Fitting a helical minibinder to a bacterial GAF domain

How does a small helical protein cover a surface that is both oily and charged? This site, on a bacterial GAF domain-containing protein, mixed leucine, isoleucine and proline with basic and acidic side chains. Burying nonpolar groups is generally favorable, whereas taking water away from a charge has a cost.

The target sequence: MTPEAIIEDRRFQETLDKIRKEEGYDFAAIAFYESNKPSSPIKWHYVSGNKNNRFKLIILRKGRGLAGTVMKTGKRMVIANVGLALGPEEKIDYPILLSESLTAVLAVPLWYKNQVYGVLLFGQRDGRPLPKIFDNDDIQRKFGIFNDDK

The starting binder, 71 residues long: DPELRRLIRRYNRYVRRFNKNARTFKRIIDNMKKGIDPEKQNVAFHETAFKLEHYGKLIVKAAGDIYKYLQ

Computed backbone of the complex, before any changes:
């Protein structure tokens, strides 16, 4: 499945913006594989509430960083307090946390026919708590445009 | 002084890791000048640049911690 076939719908950005604001998150983002190849890099394609455009410079591999780990395992990740969970050197493995100054994150896999094709991330700054922890059913319900039309 | 030694060891560790990444960054730039595997070099360039920035910030903070301890 190609990234272009998954991400052509302009509604990804509109939906991301809406959910971020409605649920009270400081930051939200969606990452995808760049190609169908097994060694494909992963990039952040949509962002909402970003402080800068450094997300465009982040390039991840499967199993690396938040997006890479979620794409490898298919399991959501919750870091309720980045400062308690990660030492200063461990943060280098999570460049989105550094570039966006995130202090808490929820990363949720996006599924297509039993395969993870993307990751949806929500984040907070300045010690604010995560207001809602989405499960996969919530994501499918709210992000219907991320469905398995491929 | 065990605490001072600990703070200096941490500072030295960050400096070593910064220098390792600086050497890698130099190699990536040399490869880019030679046109070797440009897509791969572009990925490595951005990864290494993030590492250099972060270790640079850690070095500055670690030096400040030593200074503050010696007050």
């Amino acid at each position: 499945m190609t990234p272009e076939a998954i991400i052509e719908d302009r509604r990804f950005q509109e939906t991301l913006d809406k959910i971020r604001k409605e649920e009270g998150y400081d930051f939200a983002a969606i990452a995808f594989y760049e190609s169908n190849k097994p060694s494909s890099p992963i990039k952040w394609h949509y962002v909402s509430g970003n402080k800068n455009n450094r997300f465009k410079l982040i390039i991840l591999r499967k199993g690396r960083g938040l997006a890479g780990t979620v794409m490898k395992t298919g399991k959501r990740m919750v870091i309720a307090n980045v400062g308690l969970a990660l030492g200063p050197e461990e943060k280098i493995d999570y460049p989105i946390l550094l570039s966006e100054s995130l202090t808490a994150v929820l990363a949720v896999p996006l599924w297509y026919k039993n395969q993870v094709y993307g990751v949806l991330l929500f984040g907070q700054r300045d010690g604010r708590p995560l207001p809602k922890i989405f499960d996969n059913d919530d994501i499918q319900r709210k992000f219907g445009i991320f469905n398995d039309d491929k | 002084d065990p605490e001072l030694r600990r703070l200096i060891r941490r500072y030295n560790r960050y400096v070593r890791r910064f220098n390792k990444n600086a050497r890698t960054f130099k190699r990536i730039i040399d490869n880019m000048k030679k046109g070797i595997d440009p897509e791969k070099q572009n990925v490595a360039f951005h990864e290494t640049a993030f590492k250099l920035e972060h270790y640079g910030k850690l070095i500055v903070k670690a030096a400040g911690d030593i200074y503050k301890y010696l007050q």

Every structure and outcome here came from a predictive model, and none was confirmed by experiment.

The first mutant was His54Gly, in the binder's second helix. The histidine had hydrogen-bonded to the backbone of target Pro88 and rested against Ile92 and Leu98. The modelled interface improved greatly, and this mutant became the incumbent, the design on which further edits were made. Glycine only grazed target Ile92, but binder Leu58 now packed there, and binder His46 gained a hydrogen bond to the backbone of target Leu57. Removing bulk probably let the helix settle better.

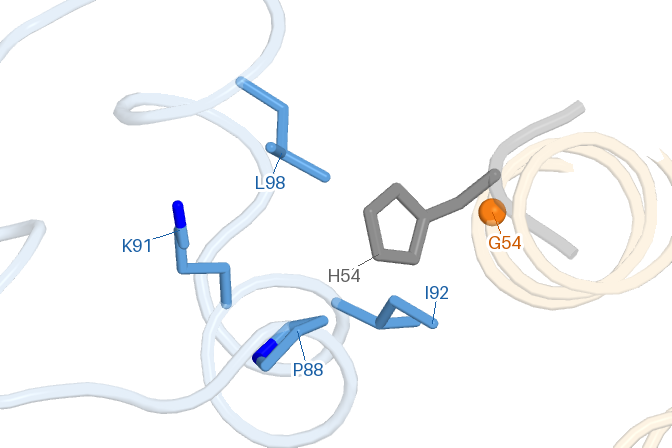
His54Gly is shown with the old side chain gray, the new residue orange, and target Pro88, Lys91, Ile92 and Leu98 blue. Only one of the repeated predictions is pictured each time, with dashes for its possible hydrogen bonds; some don't hold up in repeat predictions, and the text doesn't count them.

Gly54Leu then replaced that glycine, which just brushed target Ile92. The mutant scored far below the incumbent. It could not be placed reliably on the target, suggesting that there was little room here even for a nonpolar side chain.

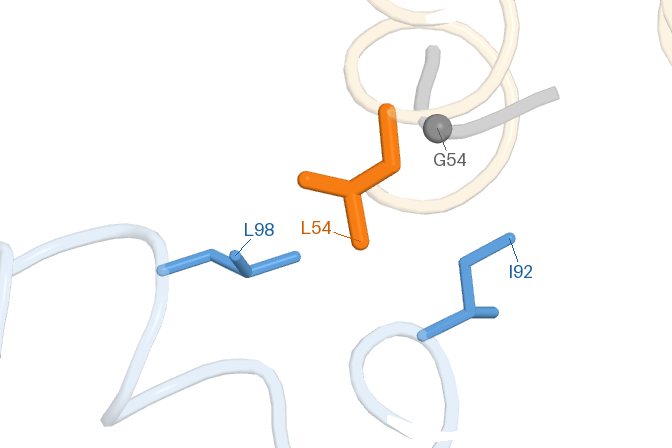
Gly54Leu appears beside target Ile92 and Leu98.

Glu47Arg reversed a binder charge that had paired with target Arg61 and Arg64. The modelled interaction got much weaker. The new arginine lay near target Arg64, so attraction had presumably given way to repulsion.

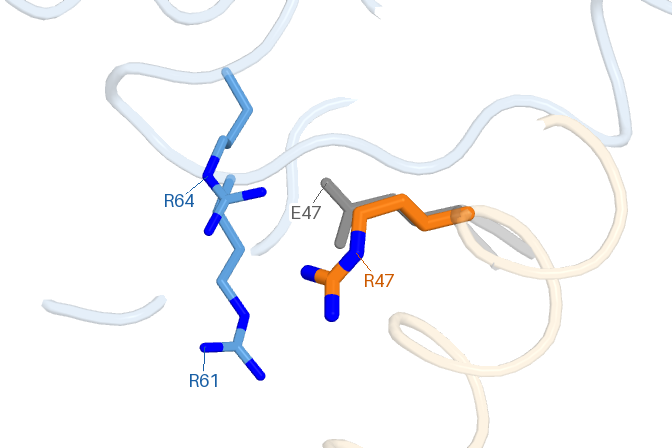
Glu47Arg is drawn with target Arg61 and Arg64.

The next mutant combined Arg13Asn, Val43Phe and Glu47Phe. Binder Arg13, on the first helix, had formed a salt bridge with target Glu89; Val43 had nestled against target Pro41, Ile59 and Arg61; and Glu47 had paired with the target arginines. The modelled interface deteriorated sharply, leaving no dependable placement. Lost charge pairing was a plausible cause, though no single edit could be blamed.

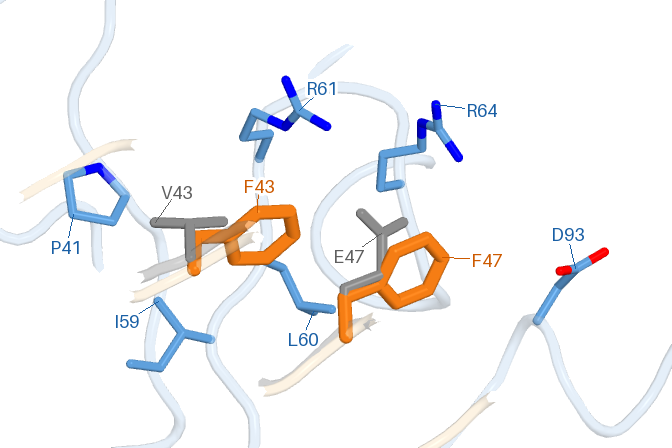
Val43Phe and Glu47Phe are overlaid on the earlier design's pose, with target Pro41, Ile59, Leu60, Arg61, Arg64 and Asp93.

Asn19Asp altered a first-helix residue with no persistent target contact. The modelled interaction was essentially unchanged, and the incumbent stayed. Aspartate found no partner either, so its charge probably lay too far away to matter.

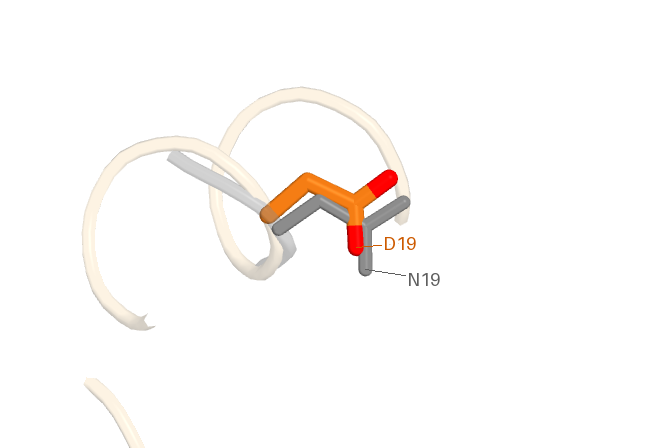
Asn19Asp is shown with no target residue near enough to draw.

Tyr55Phe removed the hydroxyl from a second-helix ring lying against target Glu89 and Ile92. This mutant scored about level with the incumbent and was not kept. Phenylalanine made the same contacts, suggesting that the ring did the useful work.

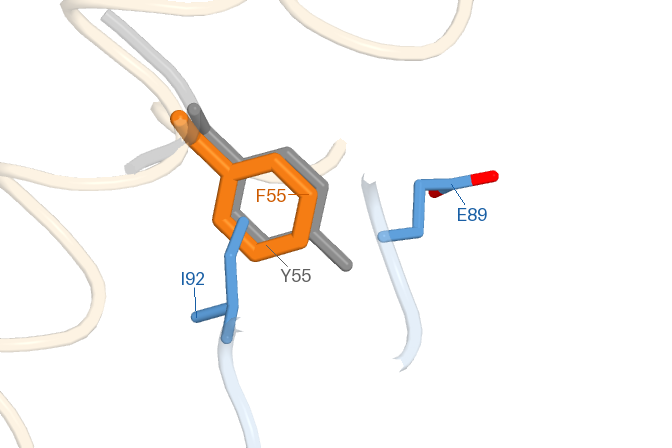
Tyr55Phe appears with target Glu89 and Ile92.

Tyr14Phe, Glu53Lys and Leu58Glu came together. In the binder, Tyr14 had leaned on target Glu89, Glu53 had paired with target Arg54, and Leu58 had covered target Pro88, Glu89 and Ile92. The combination was predicted to destabilize the complex severely. No trustworthy arrangement emerged, but lysine facing arginine and glutamate facing glutamate could each have been repulsive.

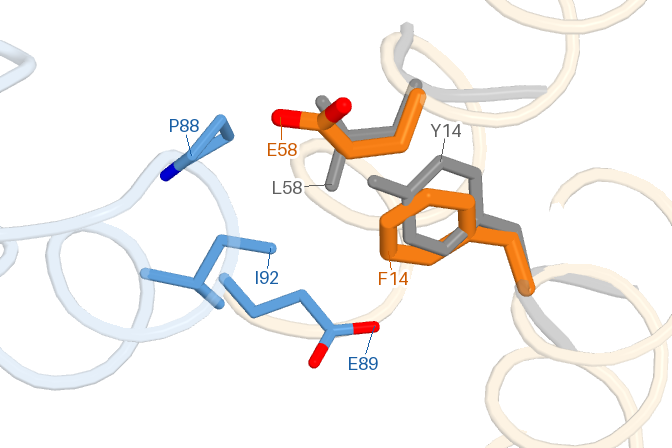
Leu58Glu and Tyr14Phe are laid onto the earlier design's pose beside target Pro88, Glu89 and Ile92.

Another mutant carried Arg17Lys, Asn42Asp and Glu53Leu. Binder Arg17 had formed a salt bridge with target Glu89, Asn42 had skimmed target Ile59, and Glu53 had bridged to target Arg54. The modelled interaction became far weaker. Lys17 and Asp42 preserved their predecessors' contacts, but Leu53 made no lasting one, and binder His46 lost its hydrogen bond to the target backbone. Losing the acid at 53 seemed the likeliest cause, although it was not isolated.

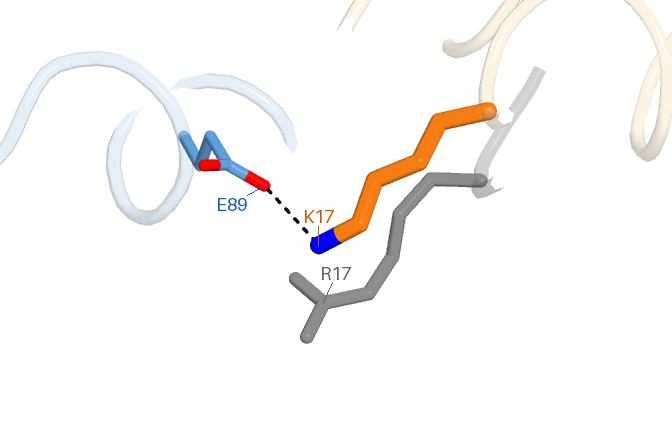
Arg17Lys is drawn with target Glu89.

Arg17His, Val43Ile and Glu53Asp followed, changing the binder's partners for target Glu89, the patch around Ile59, and Arg54, respectively. The result fell far below the incumbent. Isoleucine retained the packing, but histidine scarcely reached target Glu89, aspartate lost target Arg54, and the binder's His46 hydrogen bond vanished again. Aspartate has glutamate's charge but is one carbon shorter, so reach may have mattered as well as sign.

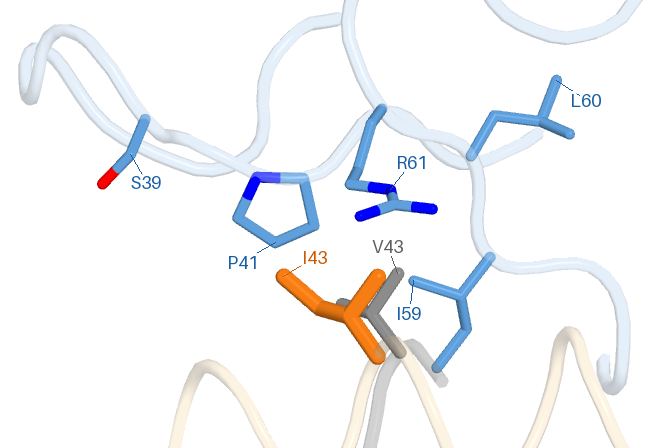
Val43Ile appears among target Ser39, Pro41, Ile59, Leu60 and Arg61.

Next came Arg13Asn, Glu47Tyr and Tyr55Leu. Binder Arg13 had paired with target Glu89, Glu47 with target Arg61 and Arg64, and Tyr55 had lain across target Glu89 and Ile92. The modelled interface deteriorated greatly, and the binder's position became uncertain. As in the earlier mutant that neutralized both 13 and 47, missing salt bridges may have contributed.

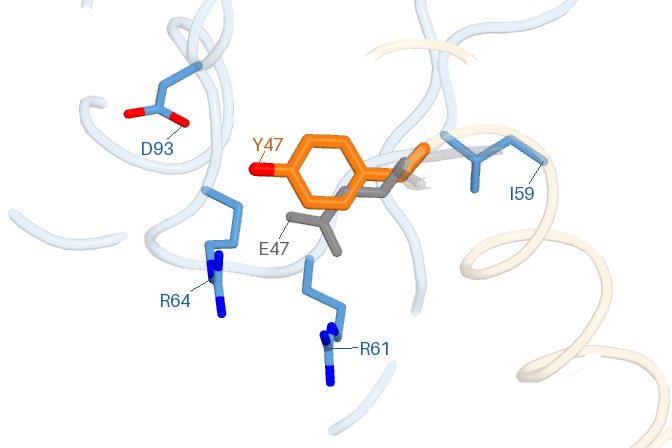
Glu47Tyr is superimposed on the earlier design's pose with target Ile59, Arg61, Arg64 and Asp93.

Asn21His and Ile28Thr in the first helix were joined by Ala62Gly in the second. None of the old residues had touched the target consistently. The edits were predicted to stabilize the complex, and all were carried forward with Gly54 as the new incumbent. The new residues also stayed off the target, while binder Lys51 traded packing against target Ile92 for a salt bridge with Asp93. A subtle shift of the helices was possible, but the contacts did not reveal which edit helped, or how.

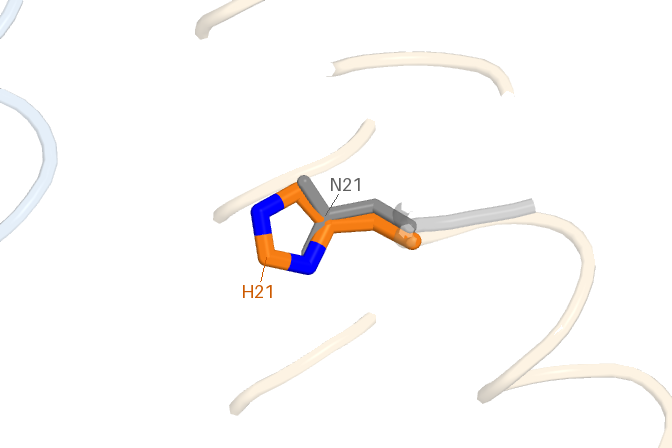
Asn21His is shown without target residues, none being close enough.

Pro2Lys changed a residue at the start of the first helix that had no regular target partner. The modelled interface held about steady, and the edit was dropped. Lysine likewise remained outside the interface, which probably explained the indifference.

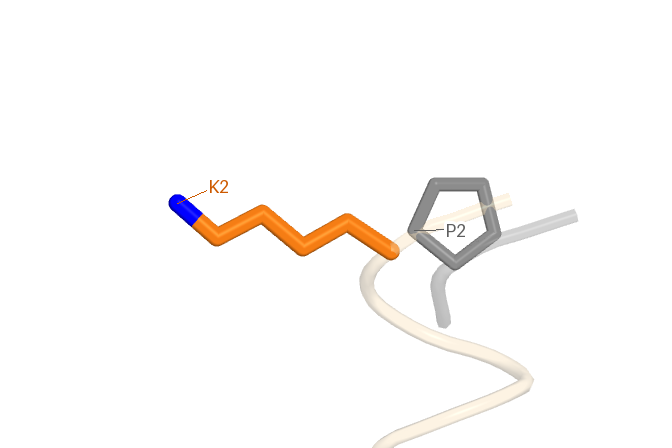
Pro2Lys appears with no target residue within drawing range.

Tyr55Gly removed a binder side chain that, in this incumbent, packed against target Glu89 and Ile92 and also hydrogen-bonded to Glu89. The modelled interaction weakened drastically. Glycine hardly met target Ile92, and new packing by binder Arg17 on target Glu89 and binder Lys51 on target Ile92 did not compensate. Since phenylalanine had been tolerated, the missing ring was probably the main loss.

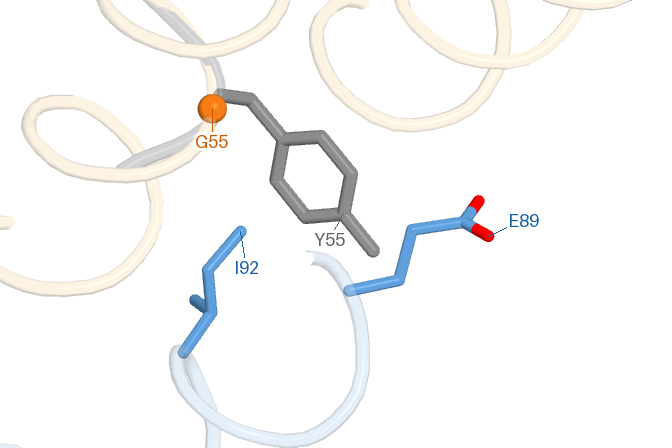
Tyr55Gly is drawn beside target Glu89 and Ile92.

Glu39Asp, Phe50Arg and Lys51Arg all lay on the second helix. Glu39 had contacted target Pro41; Phe50 had sat among target Arg54, Leu57, Ile58 and Pro95; and Lys51 had paired with target Asp93. This mutant scored far below the incumbent. Asp39 lost its contact, and Arg50 retained only target Pro95. Arg51 kept the salt bridge and touched target Ile92, but approached the like charge of target Arg64. Putting a charge into the largely nonpolar seat of Phe50 was a likely cost, inseparable here from the others.

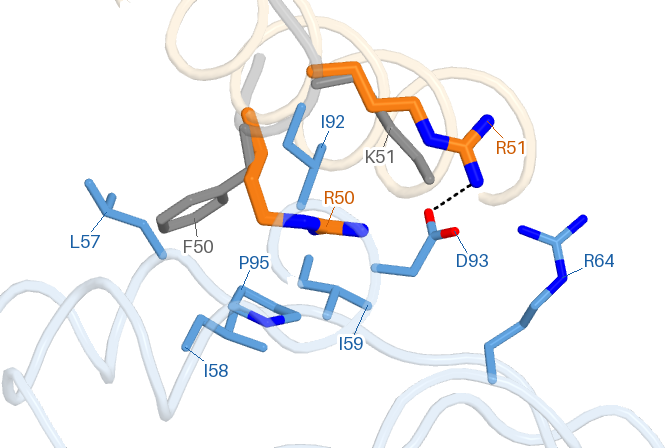
Phe50Arg and Lys51Arg appear with target Leu57, Ile58, Ile59, Arg64, Ile92, Asp93 and Pro95.

Arg23Lys, Gly54His and Tyr67Arg were then combined. Binder Gly54 had lightly touched target Ile92, while the others had no sustained contact. The modelled interface deteriorated substantially. Lys23 and Arg67 stayed clear, and histidine recovered its original contacts. Binder Lys51 returned to target Ile92, while binder Phe50 left target Arg54, Leu57 and Ile58 and met Leu98. The histidine apparently made its own contacts at the expense of a neighbor one helical turn away.

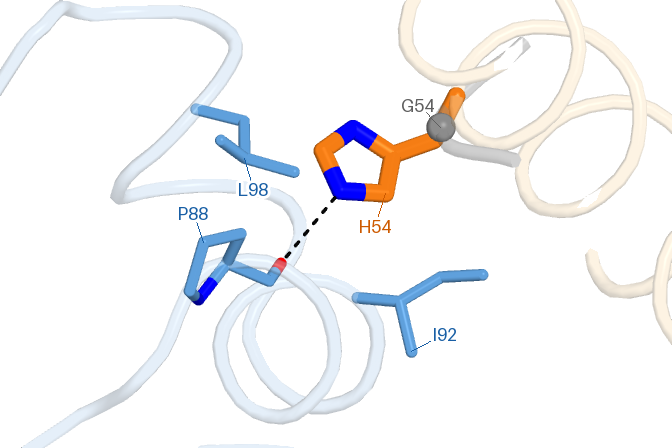
Gly54His is shown with target Pro88, Ile92 and Leu98.

Gly54His was also made alone, at the same spot bordering target Ile92. It was predicted to destabilize the complex greatly, and no reliable docking resulted. Histidine was therefore sufficient for a large loss, which, together with the leucine result, pointed to crowding.

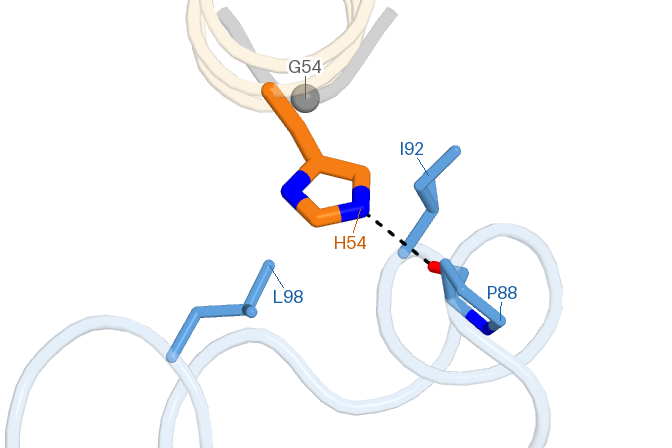
The single edit Gly54His appears beside target Pro88, Ile92 and Leu98.

Val43Phe, on its own, enlarged the binder residue resting on target Pro41, Ile59 and Arg61. The modelled interaction got weaker. Phenylalanine kept those contacts and added target Leu60, but binder Glu39 came away from target Pro41. The larger ring may have propped this end of the helix off the surface.

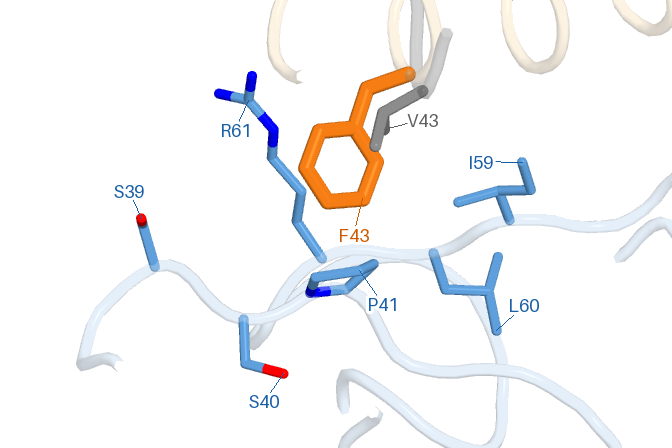
Val43Phe is drawn among target Ser39, Ser40, Pro41, Ile59, Leu60 and Arg61.

Arg17Lys, on its own, changed a binder residue salt-bridged to target Glu89. It scored roughly even with the incumbent, which was retained. Lysine maintained the bridge, suggesting that either long cation served, and that the loss in the earlier mutant containing this edit arose from its companions.

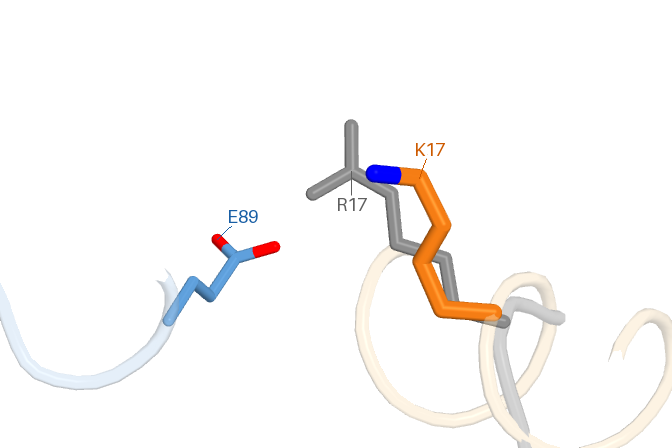
The single edit Arg17Lys is shown with target Glu89.

The best design overall carried His54Gly, Asn21His, Ile28Thr and Ala62Gly. It scored far above the start, and its interface was predicted with confidence.

Its sequence: DPELRRLIRRYNRYVRRFNKHARTFKRTIDNMKKGIDPEKQNVAFHETAFKLEGYGKLIVKGAGDIYKYLQ

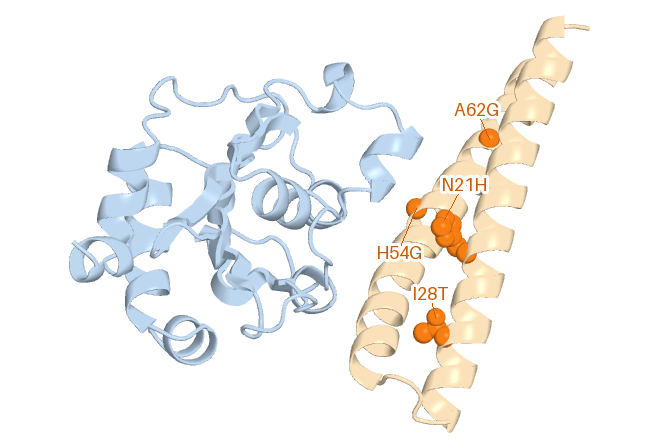
The whole complex is shown with the target pale blue, the binder pale orange, and side chains that differ from the start as orange spheres.

What, then, did this target want? The predictions favored a packed stripe along the binder's second helix: a modest nonpolar residue at 43 against target Pro41 and Ile59, phenylalanine at 50 against target Leu57, Ile58 and Pro95, and an aromatic ring at 55 with leucine at 58 over target Glu89 and Ile92. Binder His46 added a hydrogen bond to the target backbone. Around that stripe they favored complementary charges: long cations at binder 13 and 17 for target Glu89, lysine at 51 for target Asp93, and glutamates at 47 and 53 for target Arg64 and Arg54, respectively. The evidence for 13, 50, 51, 53 and 58 came only from contacts and combined edits. The clearest things to avoid in these predictions were a positive charge at 47, a large ring at 43, stripping the ring from 55, and bulk at binder position 54, where glycine did best while making almost no contact itself.